# Mutations in a minibinder against a transglutaminase-like protein

The target was a transglutaminase-like domain-containing protein from Lachnospiraceae bacterium.

Target sequence: MAEAYRGFKNGIGDCFTYFTVSQVLLDRAGIENIGLTREGGRTRHYWSLINCGEGWYHFDATPNKDHRESFYLTESEAEKLTEIRGNNYYVYDKTSIDVTPEE

Starting binder sequence: EESEELEEELEDLAELIENAKLTPKEVVDFFKEFISVAASVGPDLDPAEKLKQVLKIFRKRFEKQKKKKKQ

A model of the two together, with the target as the first chain:
Amino acid sequence: MAEAYRGFKNGIGDCFTYFTVSQVLLDRAGIENIGLTREGGRTRHYWSLINCGEGWYHFDATPNKDHRESFYLTESEAEKLTEIRGNNYYVYDKTSIDVTPEE
Amino acid sequence: EESEELEEELEDLAELIENAKLTPKEVVDFFKEFISVAASVGPDLDPAEKLKQVLKIFRKRFEKQKKKKKQ
Repeated sequence: MAEAYRGFKNGIGDCFTYFTVSQVLLDRAGIENIGLTREGGRTRHYWSLINCGEGWYHFDATPNKDHRESFYLTESEAEKLTEIRGNNYYVYDKTSIDVTPEE
Repeated sequence: EESEELEEELEDLAELIENAKLTPKEVVDFFKEFISVAASVGPDLDPAEKLKQVLKIFRKRFEKQKKKKKQ
């Protein structure tokens, strides 16, 4: 069971790798970004908020098996994906950031 | 040694992106390609090797795209 999840390579290690690479590239492109970490859930998940000049949106460069695009999401869209995927997918500590993502 | 090659690939790509002076929309579009390339690489590879291949493929696609726009 746990071995099958690790075989998918979209768990903890893959997620952190995509997150880290995306941060480097976003920084070099001059795109403001903030790292987020899943609060709760069975495993850790890392993704970002980005601001391309029109407010802060969720950006997750990690591929998902459901093939839903997870970059440039509002809070509402991230909440809907969390309901679909479960496991507190995009639940995070809102007090940990100084910005308010677009609804 | 493998880690150093990975860091060099990432830095090369980062320089290309920085110098391209992309608009915000263009940045998002390039990440769509990055994710597409990452999804196309098999899950059987070691994570570091997978990332290395993804960066190489994406860099080549980015260079082709930049060359076309310059014409």

All structures and binding outcomes below were computed, not measured.

(1) Versus the starting design, the F31E/I35V mutant was predicted to be the weaker binder. On binder helix 2, Phe31 had packed against target Ser22, Leu25, Leu26 and Phe59, and Ile35 against target Ala61 and Phe71. The mutant could not be placed reliably. A carboxylate probably suited this largely nonpolar patch poorly, although the two mutations were not separated.

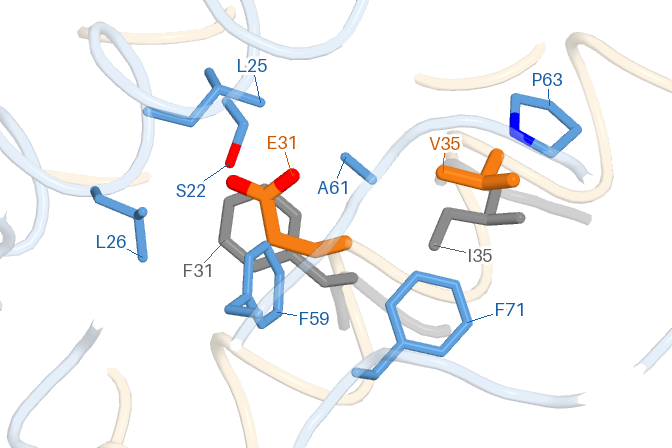
F31E/I35V, with old side chains gray, new ones orange and target residues, including Leu25, Phe59 and Phe71, blue. Dashes in these pictures mark polar contacts in a single prediction; the description keeps to bonds found in a majority of the models.

(2) The K32M mutant was expected to bind about as well as the starting design, which remained the running best. Lysine and methionine both lay against target Phe71, suggesting that this helix 2 contact did not need a positive charge.

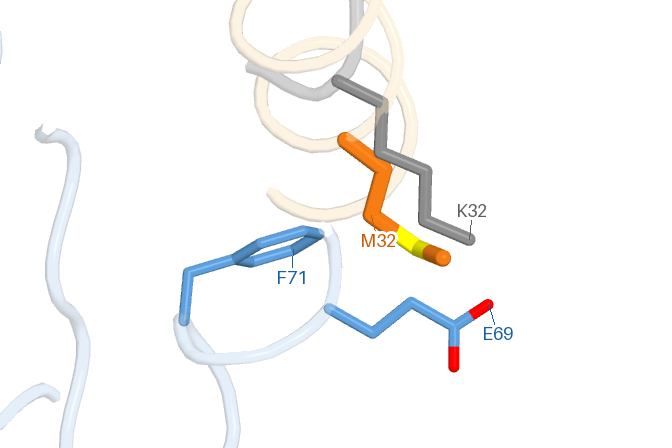
K32M beside target Glu69 and Phe71.

(3) The computed verdict on F31R was greatly reduced binding. Arginine replaced the ring that had rested on target Leu25, Leu26 and Phe59, and no dependable pose emerged. The patch appeared inhospitable to charge of either sign.

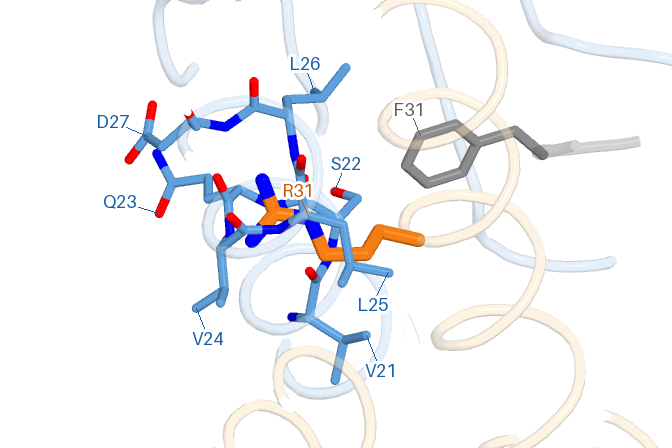
F31R, overlaid on the earlier pose, with target Val21 through Asp27.

(4) With E7A/A38L in place, the binder was predicted to bind better and became the running best. Position 7, in helix 1, made no stable target contact before or after. In helix 2, Leu38 kept alanine's contact with target Tyr18 and also reached Ala61. Binder Phe34, Ile35 and Pro47 gained contacts with target Leu25, Phe59 and Asp14, respectively, while Pro24 left target Cys52. Fuller hydrophobic packing plausibly helped, but neither mutation was tested alone.

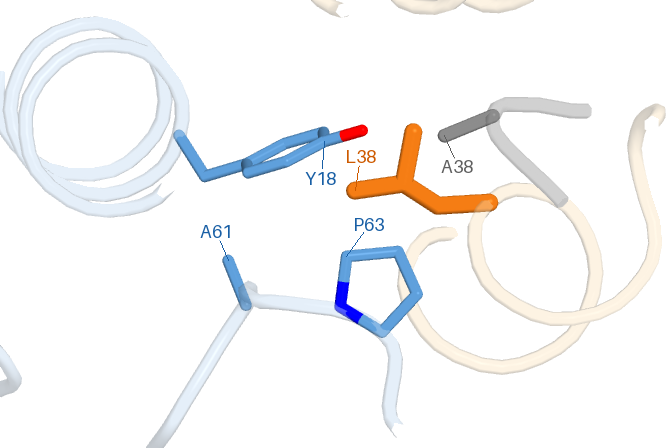
A38L with target Tyr18, Ala61 and Pro63.

(5) The binder bearing F31G/A39I was modelled as engaging the target far less tightly than the running best. Glycine removed the ring contacting target Leu25, Leu26, Phe59 and Phe71, while isoleucine enlarged a helix 2 residue that had only grazed target Pro63. Without a reliable pose, lost packing and added bulk both remained possible causes.

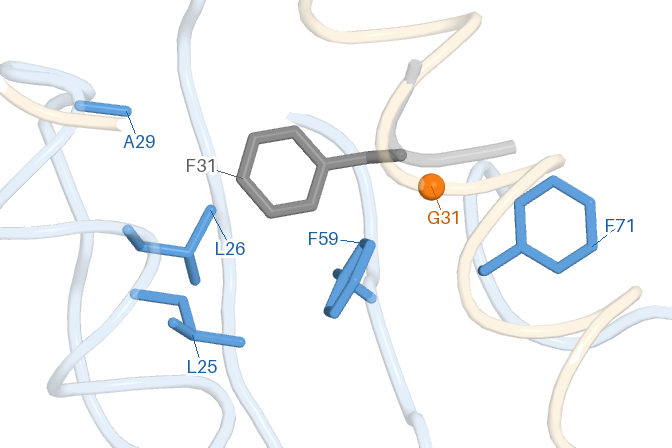
F31G with target Leu25, Leu26, Phe59 and Phe71.

(6) Versus the running best, F31I gave a much weaker predicted binder. Isoleucine still touched target Leu25, Leu26 and Phe59, but exchanged Phe71 for Ser22. The binder shifted, and its Leu10 and Ile17 lost target Leu25 and Ala29, respectively. Hydrophobicity alone therefore seemed insufficient, with the site favoring phenylalanine's larger, flat ring.

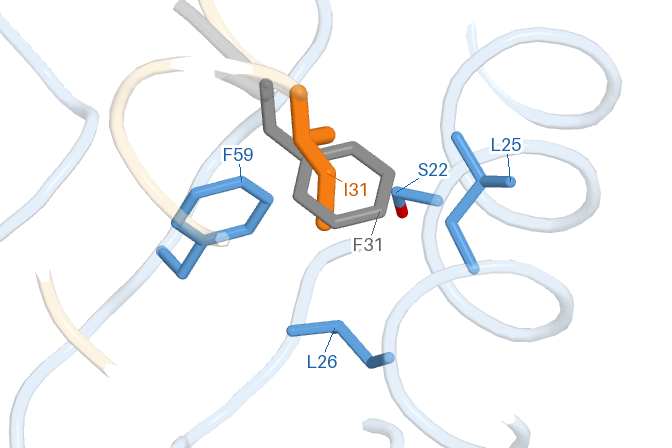
F31I with target Ser22, Leu25, Leu26 and Phe59, the old binder overlaid on the new pose.

(7) The E18M mutant was expected to bind far less avidly than the running best. Glu18, in helix 1, had packed against target Arg28 and formed a salt bridge with it, whereas neutral methionine scarcely reached it. The binder moved, its N-terminal end meeting target Tyr5, which suggested that the charge pair had helped position the helix.

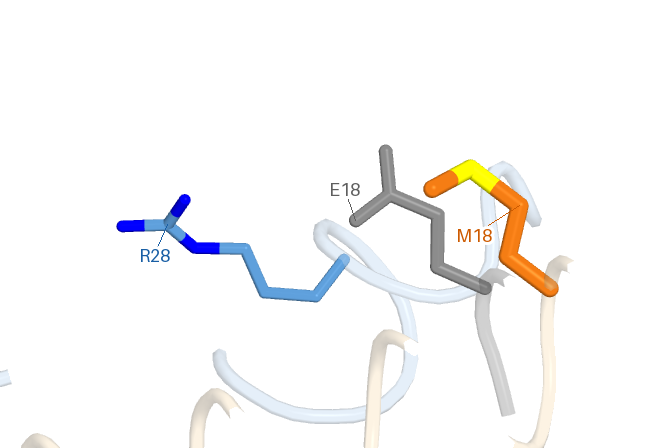
E18M beside target Arg28.

(8) The computed verdict on L45K was improved binding, and the mutation was carried forward. Neither residue at this loop position contacted the target consistently. Elsewhere, binder Phe31 gained target Ala29, Ile35 and Ser36 engaged target Glu69, and Ile17 lost target Leu25. Lysine may have suited a solvent-facing loop better, but the contacts offered no direct explanation.

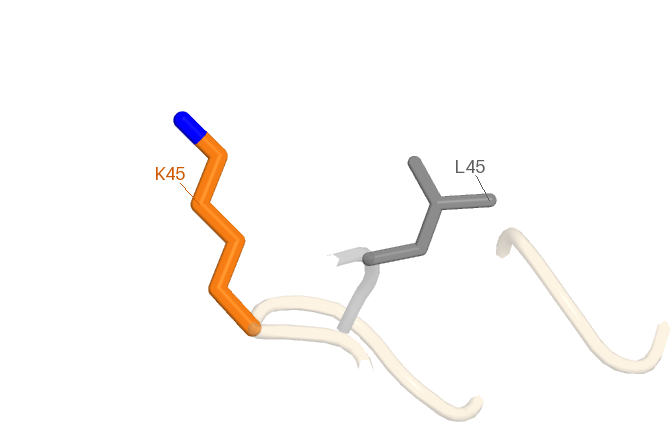
L45K, the old binder overlaid on the new pose, with no target residue near enough to draw.

(9) With P24K added, predicted binding improved, making this mutant the running best. Pro24, in helix 2, had no persistent target contact, while lysine packed against target Cys52. Its longer side chain probably supplied the reach, though removing proline's backbone constraint may also have mattered.

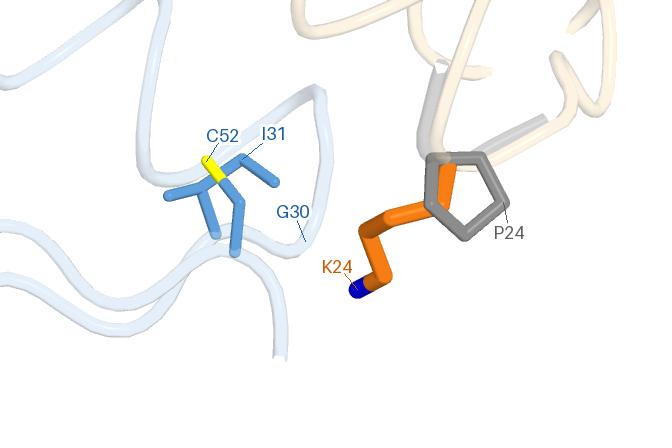
P24K with target Gly30, Ile31 and Cys52.

(10) The binder bearing E11M/K32E was predicted to engage the target less tightly than the running best. In helix 1, Met11 touched target Met1 instead of forming glutamate's salt bridge to Arg28. Glu32 retained the contact with target Phe71, but binder Lys24 lost target Cys52, and Ile35 and Ser36 lost target Glu69. Either the missing polar link to Arg28 or a new negative charge near Glu69 could have contributed.

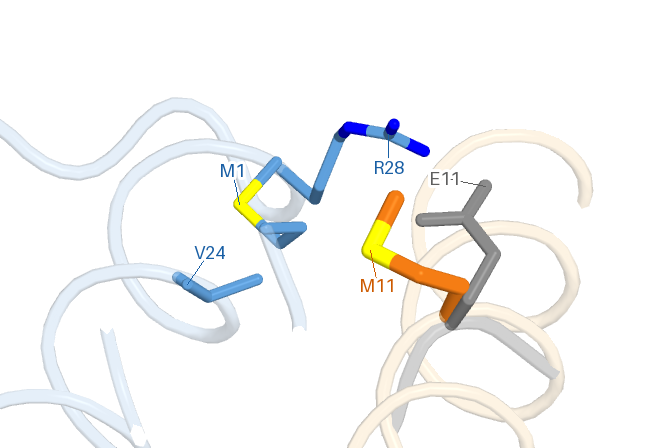
E11M with target Met1, Val24 and Arg28.

(11) Versus the running best, I35S gave a roughly equal predicted binder and was not retained. Isoleucine had contacted target Phe59, Ala61, Glu69 and Phe71, and serine kept only Phe71. Binder Ser36 also lost its hydrogen bond to target Glu69. Binder Phe31 gained target Phe71, perhaps compensating, so the extensive packing at position 35 appeared dispensable.

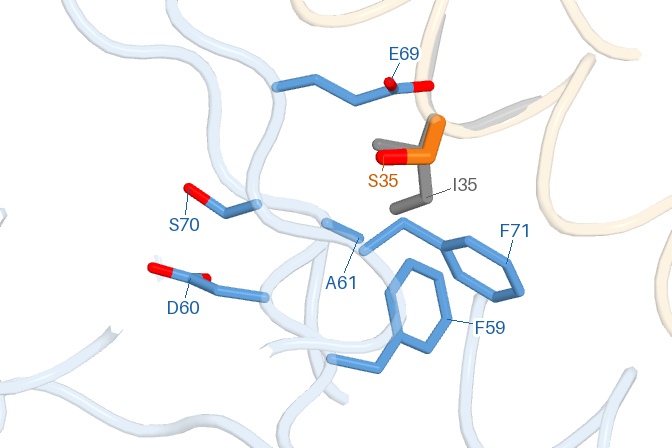
I35S with target Phe59, Ala61, Glu69 and Phe71.

(12) The A39G mutant was expected to bind less avidly than the running best. Glycine preserved the backbone hydrogen bond to target His67 but lost alanine's packing against Glu69. Binder Ser40 lost its own backbone bond to target His67, and Lys24 and Ile35 each lost a contact. Removing the methyl group may have loosened both the packing and helix 2 itself.

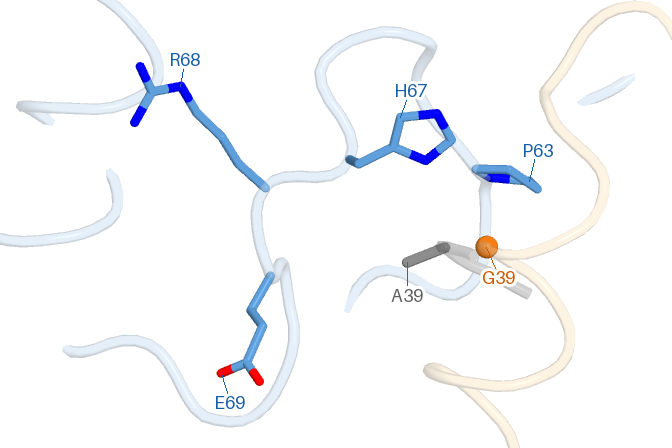
A39G with target Pro63, His67, Arg68 and Glu69.

(13) The computed verdict on E11N/V54G was sharply reduced binding. The shorter, neutral Asn11 only brushed target Arg28, and binder Ile35, Ser36 and Ala39 all lost target Glu69. Position 54 had no steady target contact in either form, but glycine could have destabilized helix 3, so the loss could not be assigned to one mutation.

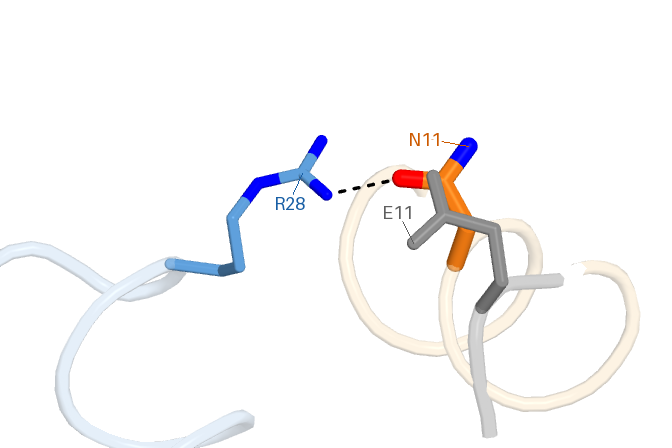
E11N beside target Arg28.

(14) With E11Q/V41I in place, predicted binding was about the same, and the running best stood. Gln11 replaced the salt bridge to target Arg28 with a hydrogen bond, while valine and isoleucine at position 41 in helix 2 both merely skimmed target His67. A polar side chain of glutamate's length seemed adequate at position 11, at least in this pairing.

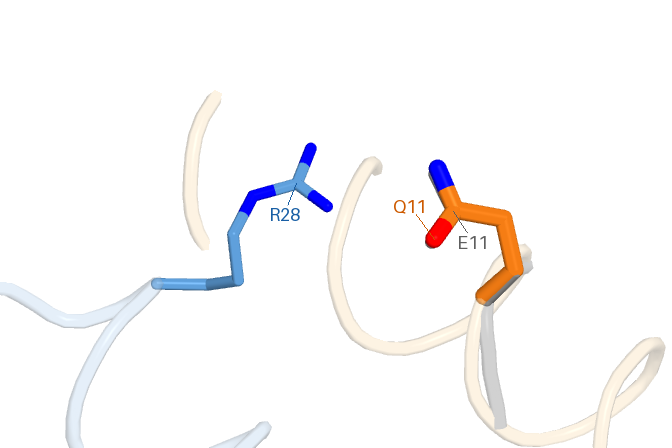
E11Q beside target Arg28.

(15) The binder bearing L6Q/P43I was modelled as binding far less tightly than the running best. Leu6, in helix 1, had packed against target Phe8, and loop residue Pro43 against target Pro63, Asn64 and Lys65. No trustworthy pose resulted. Glutamine may have weakened a nonpolar contact, or isoleucine may have altered a loop shaped by proline.

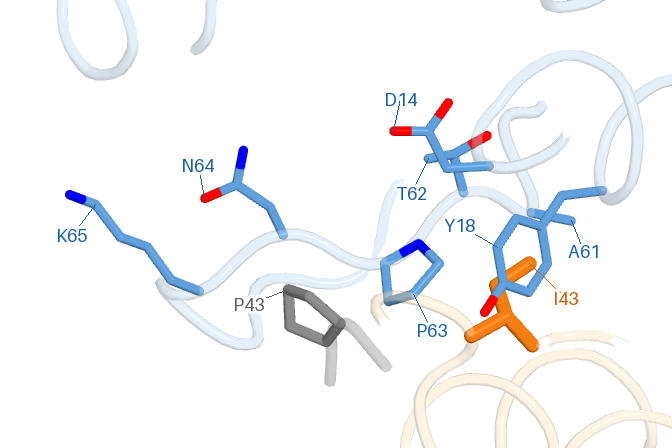
P43I, overlaid on the earlier pose, with target residues including Pro63, Asn64 and Lys65.

(16) Versus the running best, the E11P/P43A mutant was predicted to be much the weaker binder. It removed both the glutamate paired with target Arg28 and the ring lying against target Pro63, Asn64 and Lys65, and its placement was uncertain. Proline probably disrupted helix 1, and alanine may have relaxed the loop, but their shares were unresolved.

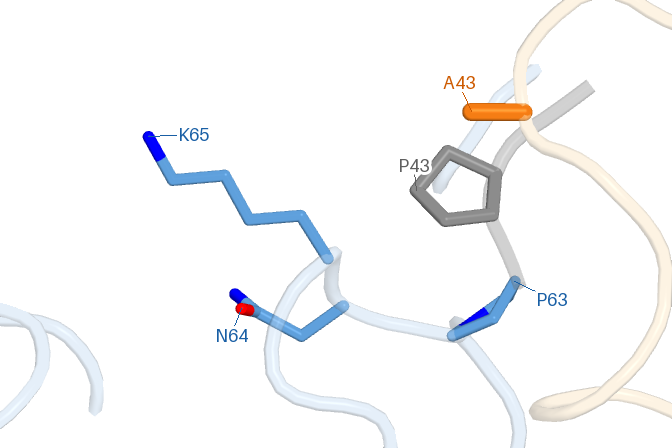
P43A, overlaid on the earlier pose, with target Pro63, Asn64 and Lys65.

The best design overall carried E7A/P24K/A38L/L45K. It was predicted to bind far better than the starting design, with a confidently modelled interface.

Final binder sequence: EESEELAEELEDLAELIENAKLTKKEVVDFFKEFISVLASVGPDKDPAEKLKQVLKIFRKRFEKQKKKKKQ

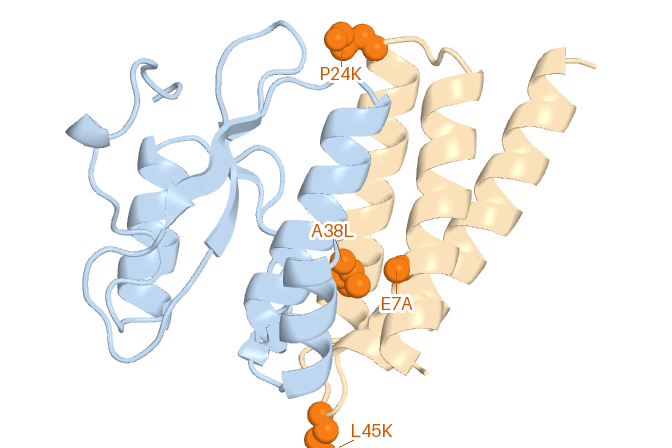
The final complex, with the target pale blue, the binder pale orange and the mutated side chains as orange spheres.

The predictions favored phenylalanine at binder position 31, against target Leu25, Leu26 and Phe59, and two polar partners for target Arg28: glutamate at 18 and glutamate or glutamine at 11. They also favored binder Lys24 beside target Cys52, Ala39 beside target His67 and Glu69, and lysine over leucine at loop position 45. Support for binder Leu38 against target Tyr18 and Ala61, Leu6 against target Phe8, and Pro43 against the target's Pro63 loop came only from paired mutations. Binder position 32 tolerated methionine, and 35 tolerated serine. The predictions disfavored charged or smaller residues at 31, methionine at 18 and glycine at 39, and, less certainly, loss of the polar contact at 11 or glycine and proline introduced elsewhere within the helices.